The target is the UPF0235 protein SAMN05444272_3700, or possibly one domain of it. The site lies mainly on two helical segments and their adjoining loops, and mixes charged and nonpolar side chains. The binder is an antibody Fv, with its heavy chain (HC) and light chain (LC) each numbered sequentially. All structures and effects described here come from computation, not from experiment.

Target sequence: MSGAAKPWRLSGDDILIDVRLTPKAAKDGVDGLEILSDGRPVLKARVRAVPEKGAANKALTQLMAKTLGLPKSAVALDSGSTSRLKTLRIANPDADTQAQLDALCAEPSS

Starting design: VH: QVQLKESGPGLVAPSQSLSITCTVSGFSLTDYNIHWVRQPPGKGLEWLGIIFKIGVPVYDSALMSRLSISKDNSKSQVFLKMNSLQSTDTAMYYCASYDAESKIGLQYWGQGTLVTVSA VL: DVLMTQTPLSLPVSLGDQASISCRSSQILLFSNSNTRLEWYLQKPGQSPKLLIYKVSNRYSGVPDRFSGSGSGTDFTLKISGVEAEDLGVYYCFQATQIPRTFGGGTQLEIK

Predicted starting complex, target first:
Amino acid sequence: MSGAAKPWRLSGDDILIDVRLTPKAAKDGVDGLEILSDGRPVLKARVRAVPEKGAANKALTQLMAKTLGLPKSAVALDSGSTSRLKTLRIANPDADTQAQLDALCAEPSS
Amino acid sequence: QVQLKESGPGLVAPSQSLSITCTVSGFSLTDYNIHWVRQPPGKGLEWLGIIFKIGVPVYDSALMSRLSISKDNSKSQVFLKMNSLQSTDTAMYYCASYDAESKIGLQYWGQGTLVTVSA
Amino acid sequence: DVLMTQTPLSLPVSLGDQASISCRSSQILLFSNSNTRLEWYLQKPGQSPKLLIYKVSNRYSGVPDRFSGSGSGTDFTLKISGVEAEDLGVYYCFQATQIPRTFGGGTQLEIK
């Protein structure tokens, strides 16, 4: 049995997480795991912010920080500034960060 | 003036479910993580799980199929549910608070509530 | 899961003695290179546990300076200089560095 697909990984002292962002949504929210058609796992997220001048990127990093109970400065965009597929960097994560990510990224049971 | 207080059923029959309520005061559940810990009579402390301030629960791996932790921030209440009780689930059950930002540890504990699983 | 092993299980002392309690983890208690959340708790008879030490060596507010924690990696120690009657009870180490979080088995500090 293979391990569960997960959209995040350790990178040195940090965590990297792959996110599919939907801007201009009715509500900000983290929607759980999605497996893309090429097999890559991502965390789905929605923000109200428009996808202009970095507004959606900023809203996403703030949403992730709030969701994980972290300071805003702990979450930054690593790549994908003009793409809906983004990688976020989470600085100085701890076991609570990892456990919350595992719960948010868990596939629905059976 | 921080307080946590557990309220549970006392005596429960085997194979039934346990429900315990932890009522908190002196802080907001939106600022603190709440842990559940149990202690069988005459034995050591056993960590059961946590509900993070954002409402996400995480459980001990051996117990996760039987545990459910949830909360109601507006009522200042955290709920522990455990299914399929066995006599080995007899224990004092505690809730305890942990400030996620300060990372100091389990600063405040309830007095505990004894749950006895007996035919 | 991280197994926490405390020794001794029982530690008889005379009042005024120094006591030393060992806690060993089955794996190194680091997450991403810097985060060791190793804590010590005292449970007196009939009471809830009380936090003594957090992050290996920091005394919690109100804890007397006769309590000190030390250690790194897999080996951690709680020392009590000049044991007083109020110090008697069961001591637990607890790791909050990894999930699931785990307690040691406890060390009962008691009078000879």

Initially, HC Phe52 packs against target Asp96, Ala99 and Gln100, HC Ile54 against Thr67 and Gln100, and LC Phe31 against Pro93, Asp94 and Gln98. HC Lys103 forms a salt bridge with target Asp94, LC Arg101 with Asp96, and LC Arg37 with both. Each round modifies the template, the best design so far.

## Round 1

LC Ser32Phe, in CDR-L1, leaves the modelled interaction about the same. The serine's hydrogen bond to the backbone of target Asp13 gives way to ring packing against Leu10, Asp13 and Pro93, while LC Asn33 gains a hydrogen bond to Asp13. These changes may offset one another, and the template stays.

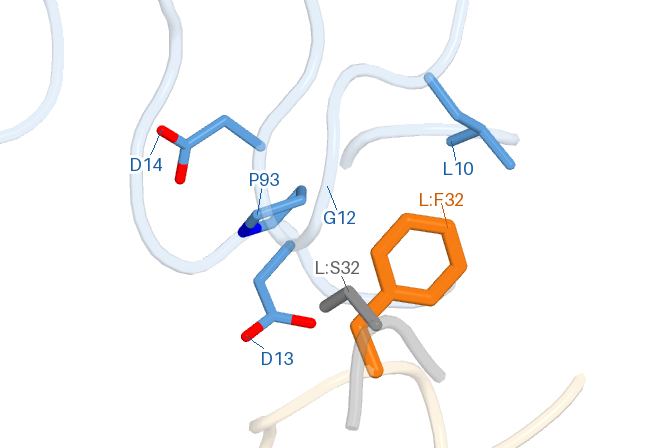
LC Ser32Phe near target Leu10, Asp13 and Pro93, with the old side chain gray, the new one orange and target residues blue. Dashes in these pictures mark polar contacts in a single prediction; the text counts only contacts that most of the models share.

## Round 2

With LC Phe31Leu, the modelled interaction is essentially unchanged. The smaller leucine keeps none of the ring's packing against target Pro93, Asp94 and Gln98, and HC Phe52 loses contact with Ala99. The contacts do not explain why this costs so little. The substitution is not kept.

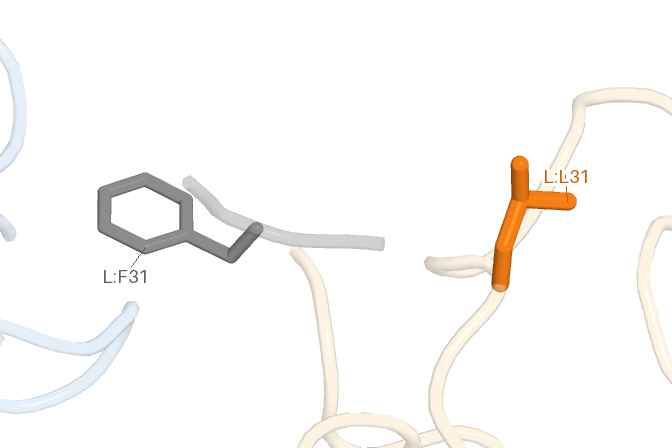
LC Phe31Leu, with the old binder laid onto the new pose and no target residue close enough to draw.

## Round 3

HC Ile54Trp + HC Tyr98Trp + LC Phe31Arg makes the modelled interaction much weaker, and no reliable binding geometry emerges. In the template, HC Ile54 rests against target Thr67 and Gln100, and HC Tyr98 only grazes Asp96. The larger indoles could crowd these spots, or arginine could be a poor replacement for the LC Phe31 ring, but the effects cannot be separated.

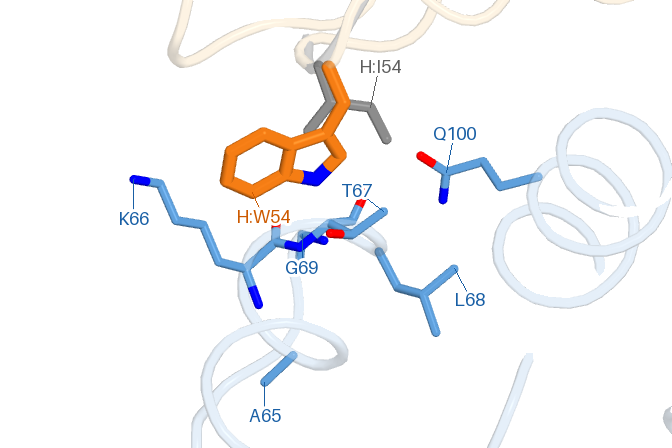
HC Ile54Trp, laid onto the template's pose, near target Thr67, Leu68 and Gln100.

## Round 4

The modelled interaction weakens sharply with HC Phe52Lys + LC Asn35Trp, and the binder's placement becomes uncertain. Lysine removes the CDR-H2 ring that covers target Asp96, Ala99 and Gln100, while tryptophan adds bulk at a position with no lasting target contact. Loss of the ring is a plausible cause, though not an isolated one.

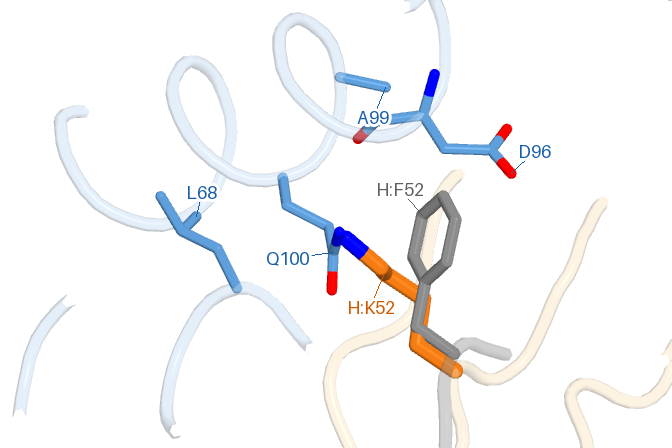
HC Phe52Lys, laid onto the template's pose, near target Asp96, Ala99 and Gln100.

## Round 5

LC Asn35Asp + LC Arg37Gln + LC Ile99Phe has little effect on the modelled interaction. LC position 35 stays clear of the target, and LC Gln37 gives up the salt bridges to target Asp94 and Asp96. In CDR-L3, LC Phe99 extends packing from target Ala95 to Ala99. Either that gain compensates or the bridges contribute less than they appear to. The template is retained.

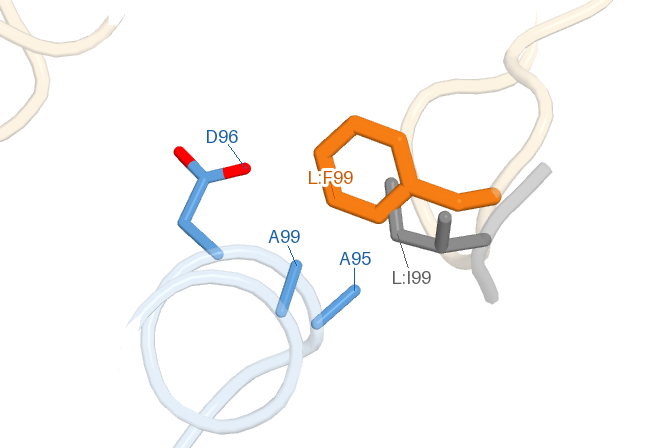
LC Ile99Phe near target Ala95, Asp96 and Ala99.

## Round 6

HC Val56Thr alone makes the modelled interaction far weaker, leaving no dependable pose. This CDR-H2 valine only brushes target Ala103 and Leu104. Threonine has a similar shape but replaces a methyl with a hydroxyl, which may be unfavorable beside these nonpolar residues. Such light contact does not fully explain the size of the loss.

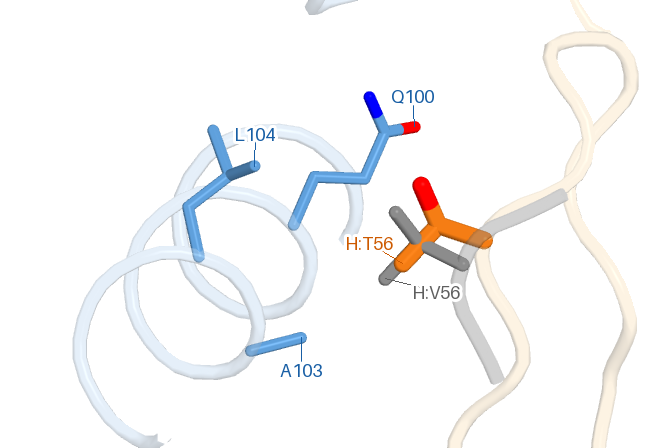
HC Val56Thr near target Gln100, Ala103 and Leu104.

## Round 7

HC Phe52Tyr + HC Ile54Leu + LC Phe31Leu greatly weakens the modelled interaction, and the complex cannot be placed with confidence. The substitutions add a hydroxyl near target Asp96, shift the side-chain branching beside Thr67 and Gln100, and remove the ring over Pro93. LC Phe31Leu is neutral alone, which points toward the HC changes or the combination.

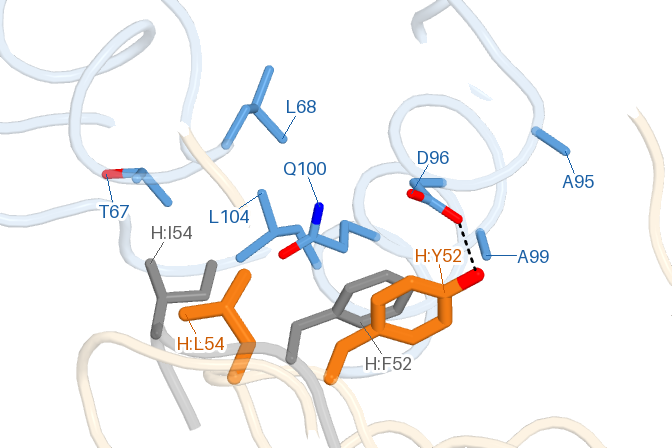
HC Phe52Tyr and HC Ile54Leu near target Thr67, Asp96, Ala99 and Gln100.

## Round 8

With LC Ser32Asn + LC Arg37His, the modelled interaction gets weaker and the pose is unresolved. The template's serine bonds to the backbone of target Asp13, and its arginine pairs with Asp94 and Asp96, a role for which the shorter, mostly neutral histidine is less suited. Yet rounds 1 and 5 each give up one of these features without harm, so lost contacts are an incomplete explanation.

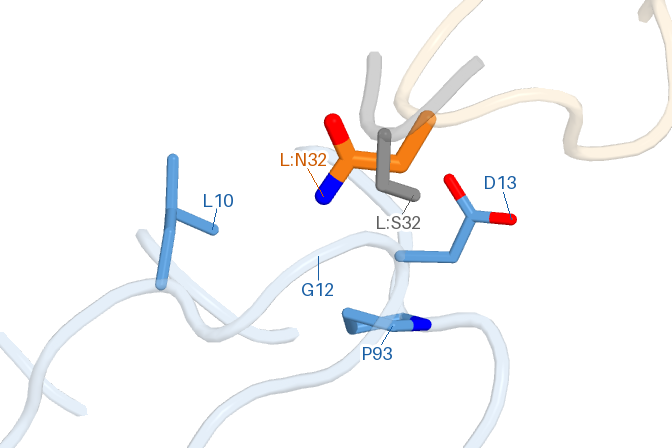
LC Ser32Asn near target Leu10, Asp13 and Pro93.

## Round 9

A much weaker modelled interaction follows HC Asn33Lys + HC Phe52Val, with no well-defined complex. Lysine puts a charge where the CDR-H1 asparagine just reaches target Asp96, and valine offers less surface than phenylalanine to Asp96, Ala99 and Gln100. The parallel with round 4 suggests a need for the ring, although both rounds include a second substitution.

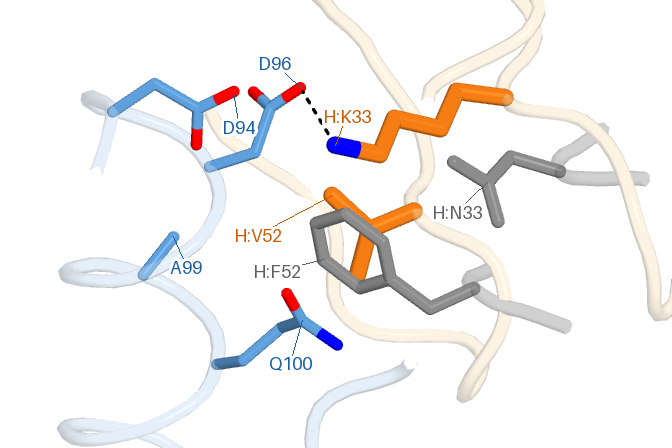
HC Phe52Val and HC Asn33Lys near target Asp94, Asp96, Ala99 and Gln100.

## Round 10

HC Asn33Trp makes the modelled interaction stronger. The indole packs against target Asp96, which asparagine scarcely reaches, and probably fills spare room at the interface. HC Lys53 also gains a hydrogen bond to the backbone of target Lys66, while HC Phe52 loses its contact with Ala99. This variant becomes the template.

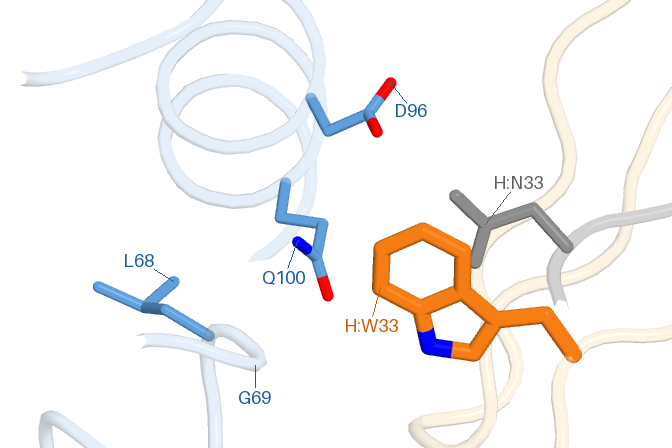
HC Asn33Trp near target Leu68, Gly69, Asp96 and Gln100.

## Round 11

HC Val56Thr + LC Asn33Asp + LC Ile99Met leaves the modelled interaction far weaker, without a trustworthy pose. In the template, these positions pack against target Ala103, Asn92 and Ala95, respectively. The threonine is damaging alone in round 6 and may suffice here, so little can be inferred about the added negative charge or the flexible methionine.

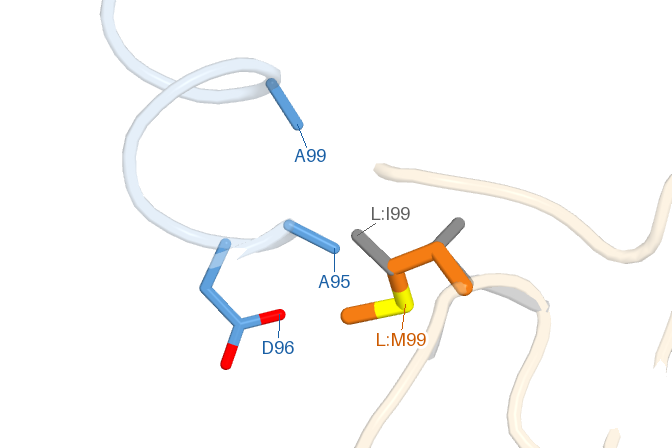
LC Ile99Met, laid onto the template's pose, near target Ala95, Asp96 and Ala99.

## Round 12

The modelled interaction becomes much weaker with HC Ile54Asp + LC Phe31Tyr + LC Arg37Lys, and the binding mode is unclear. Aspartate puts a charge where isoleucine packs against target Thr67, Gln100 and Leu104, which is likely costly. The other substitutions are more conservative, keeping a ring for target Pro93 and a positive charge for Asp94 and Asp96, but cannot be excluded as causes.

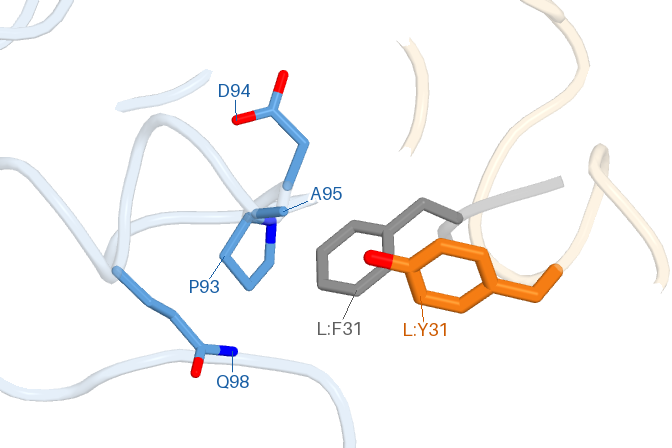
LC Phe31Tyr, laid onto the template's pose, near target Pro93, Asp94, Ala95 and Gln98.

## Round 13

With HC Phe52Tyr + LC Ser32Leu, the modelled interaction gets stronger. Tyrosine keeps the packing against target Asp96 and Gln100, recovers Ala99 and adds a hydrogen bond to Asp96. LC Leu32, like the serine in this template, makes only glancing contacts, but LC Asn33 now packs against target Asp13 and LC Ser34 against Asp94.

The new hydrogen bond may contribute, though neither substitution is tested alone. The contrast with round 7 suggests that the tyrosine's effect depends on the accompanying residues. Both substitutions are carried forward.

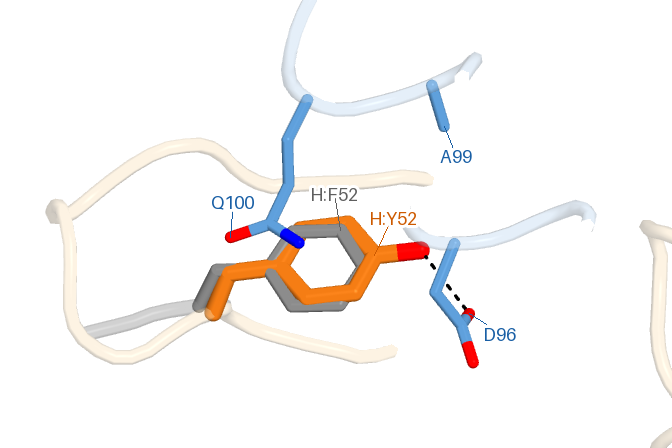
HC Phe52Tyr near target Asp96, Ala99 and Gln100.

## Round 14

HC Lys103Arg + LC Asn33Tyr produces no appreciable change in the modelled interaction. The CDR-H3 arginine reproduces the lysine's hydrogen bond to the backbone of target Gly69 and its salt bridge with Asp94, and the tyrosine still packs against Asp13. Added packing of HC Ala100 against target Gly69 and LC Leu32 against Pro93 brings no net benefit, so the template stands.

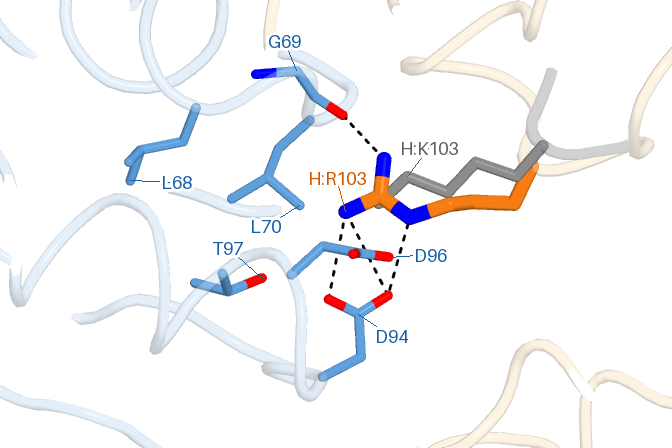
HC Lys103Arg near target Gly69, Asp94 and Asp96.

## Round 15

HC Lys53Leu + LC Ser34Ala + LC Ile99Leu strengthens the modelled interaction. HC Leu53 gives up the hydrogen bond to the backbone of target Lys66 and only skims Lys66, Thr67 and Gly69. LC Ala34 and LC Leu99 keep the packing against target Asp94 and Ala95, respectively, and HC Glu101 newly packs against Pro71.

Removing a positive charge near target Lys66 might help, but the contacts do not clearly account for the gain. All three substitutions enter the template.

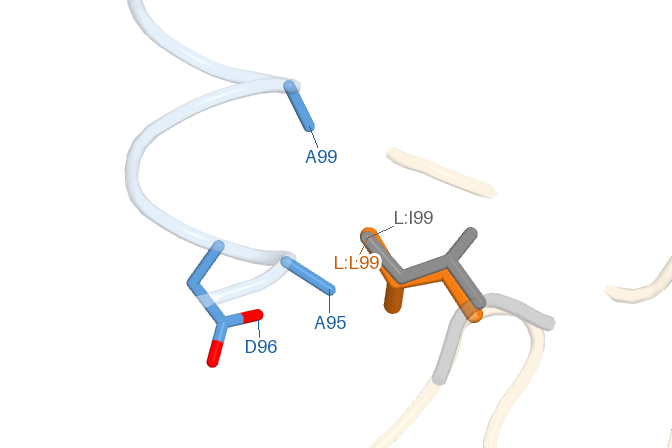
LC Ile99Leu near target Ala95, Asp96 and Ala99.

## Round 16

The modelled interaction holds roughly level with HC Val56Leu + LC Phe31Tyr + LC Asn33Ser. Leucine reaches target Gln100 as well as Ala103, tyrosine keeps the ring's packing and adds a hydrogen bond to Gln98, and serine still contacts Asp13. These positions appear to tolerate the changes without net gain, and the template is unchanged.

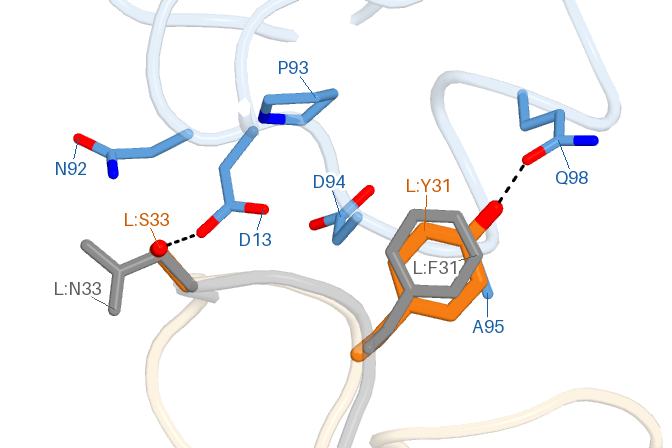
LC Phe31Tyr and LC Asn33Ser near target Asp13, Pro93, Asp94 and Gln98.

## Final design

The best design is the round 15 variant, carrying HC Asn33Trp + HC Phe52Tyr + HC Lys53Leu + LC Ser32Leu + LC Ser34Ala + LC Ile99Leu. Its modelled interaction is far stronger than that of the starting design, and its interface is predicted with confidence.

Final sequence: VH: QVQLKESGPGLVAPSQSLSITCTVSGFSLTDYWIHWVRQPPGKGLEWLGIIYLIGVPVYDSALMSRLSISKDNSKSQVFLKMNSLQSTDTAMYYCASYDAESKIGLQYWGQGTLVTVSA VL: DVLMTQTPLSLPVSLGDQASISCRSSQILLFLNANTRLEWYLQKPGQSPKLLIYKVSNRYSGVPDRFSGSGSGTDFTLKISGVEAEDLGVYYCFQATQLPRTFGGGTQLEIK

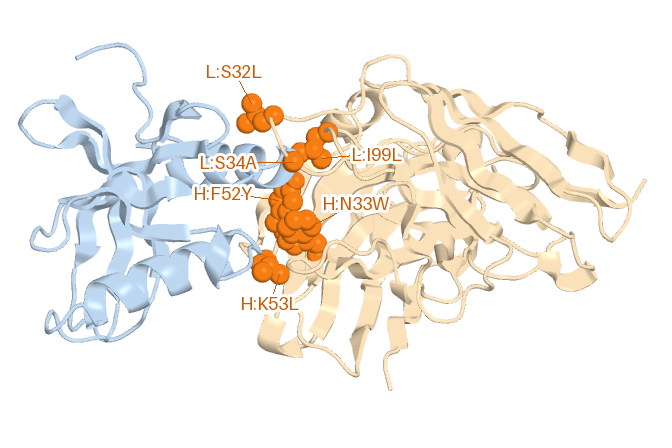
The final complex, with the target pale blue, the binder pale orange and side chains that differ from the start as orange spheres.

The predictions favor surrounding target Asp96 with aromatic side chains: tryptophan at HC 33, the only gain traced to a single substitution, and tyrosine at HC 52, which both packs and donates a hydrogen bond. Beside them, they favor nonpolar residues facing target Thr67, Gln100, Ala103 and Leu104, with isoleucine at HC 54 and valine or leucine at HC 56.

LC Arg37 and LC Arg101 supply salt bridges to the target's Asp94–Asp96 patch, although the former can be lost in at least one combination. Lysine or arginine at HC 103 bonds to the backbone of target Gly69. LC Phe31 covers target Pro93 and its neighbors but tolerates replacement, and a hydrophobic residue at LC 99 suits Ala95.

The predictions most clearly disfavor threonine at HC 56. Nonaromatic residues at HC 52 and replacements of HC Ile54 also appear best avoided, though that evidence comes only from combined substitutions.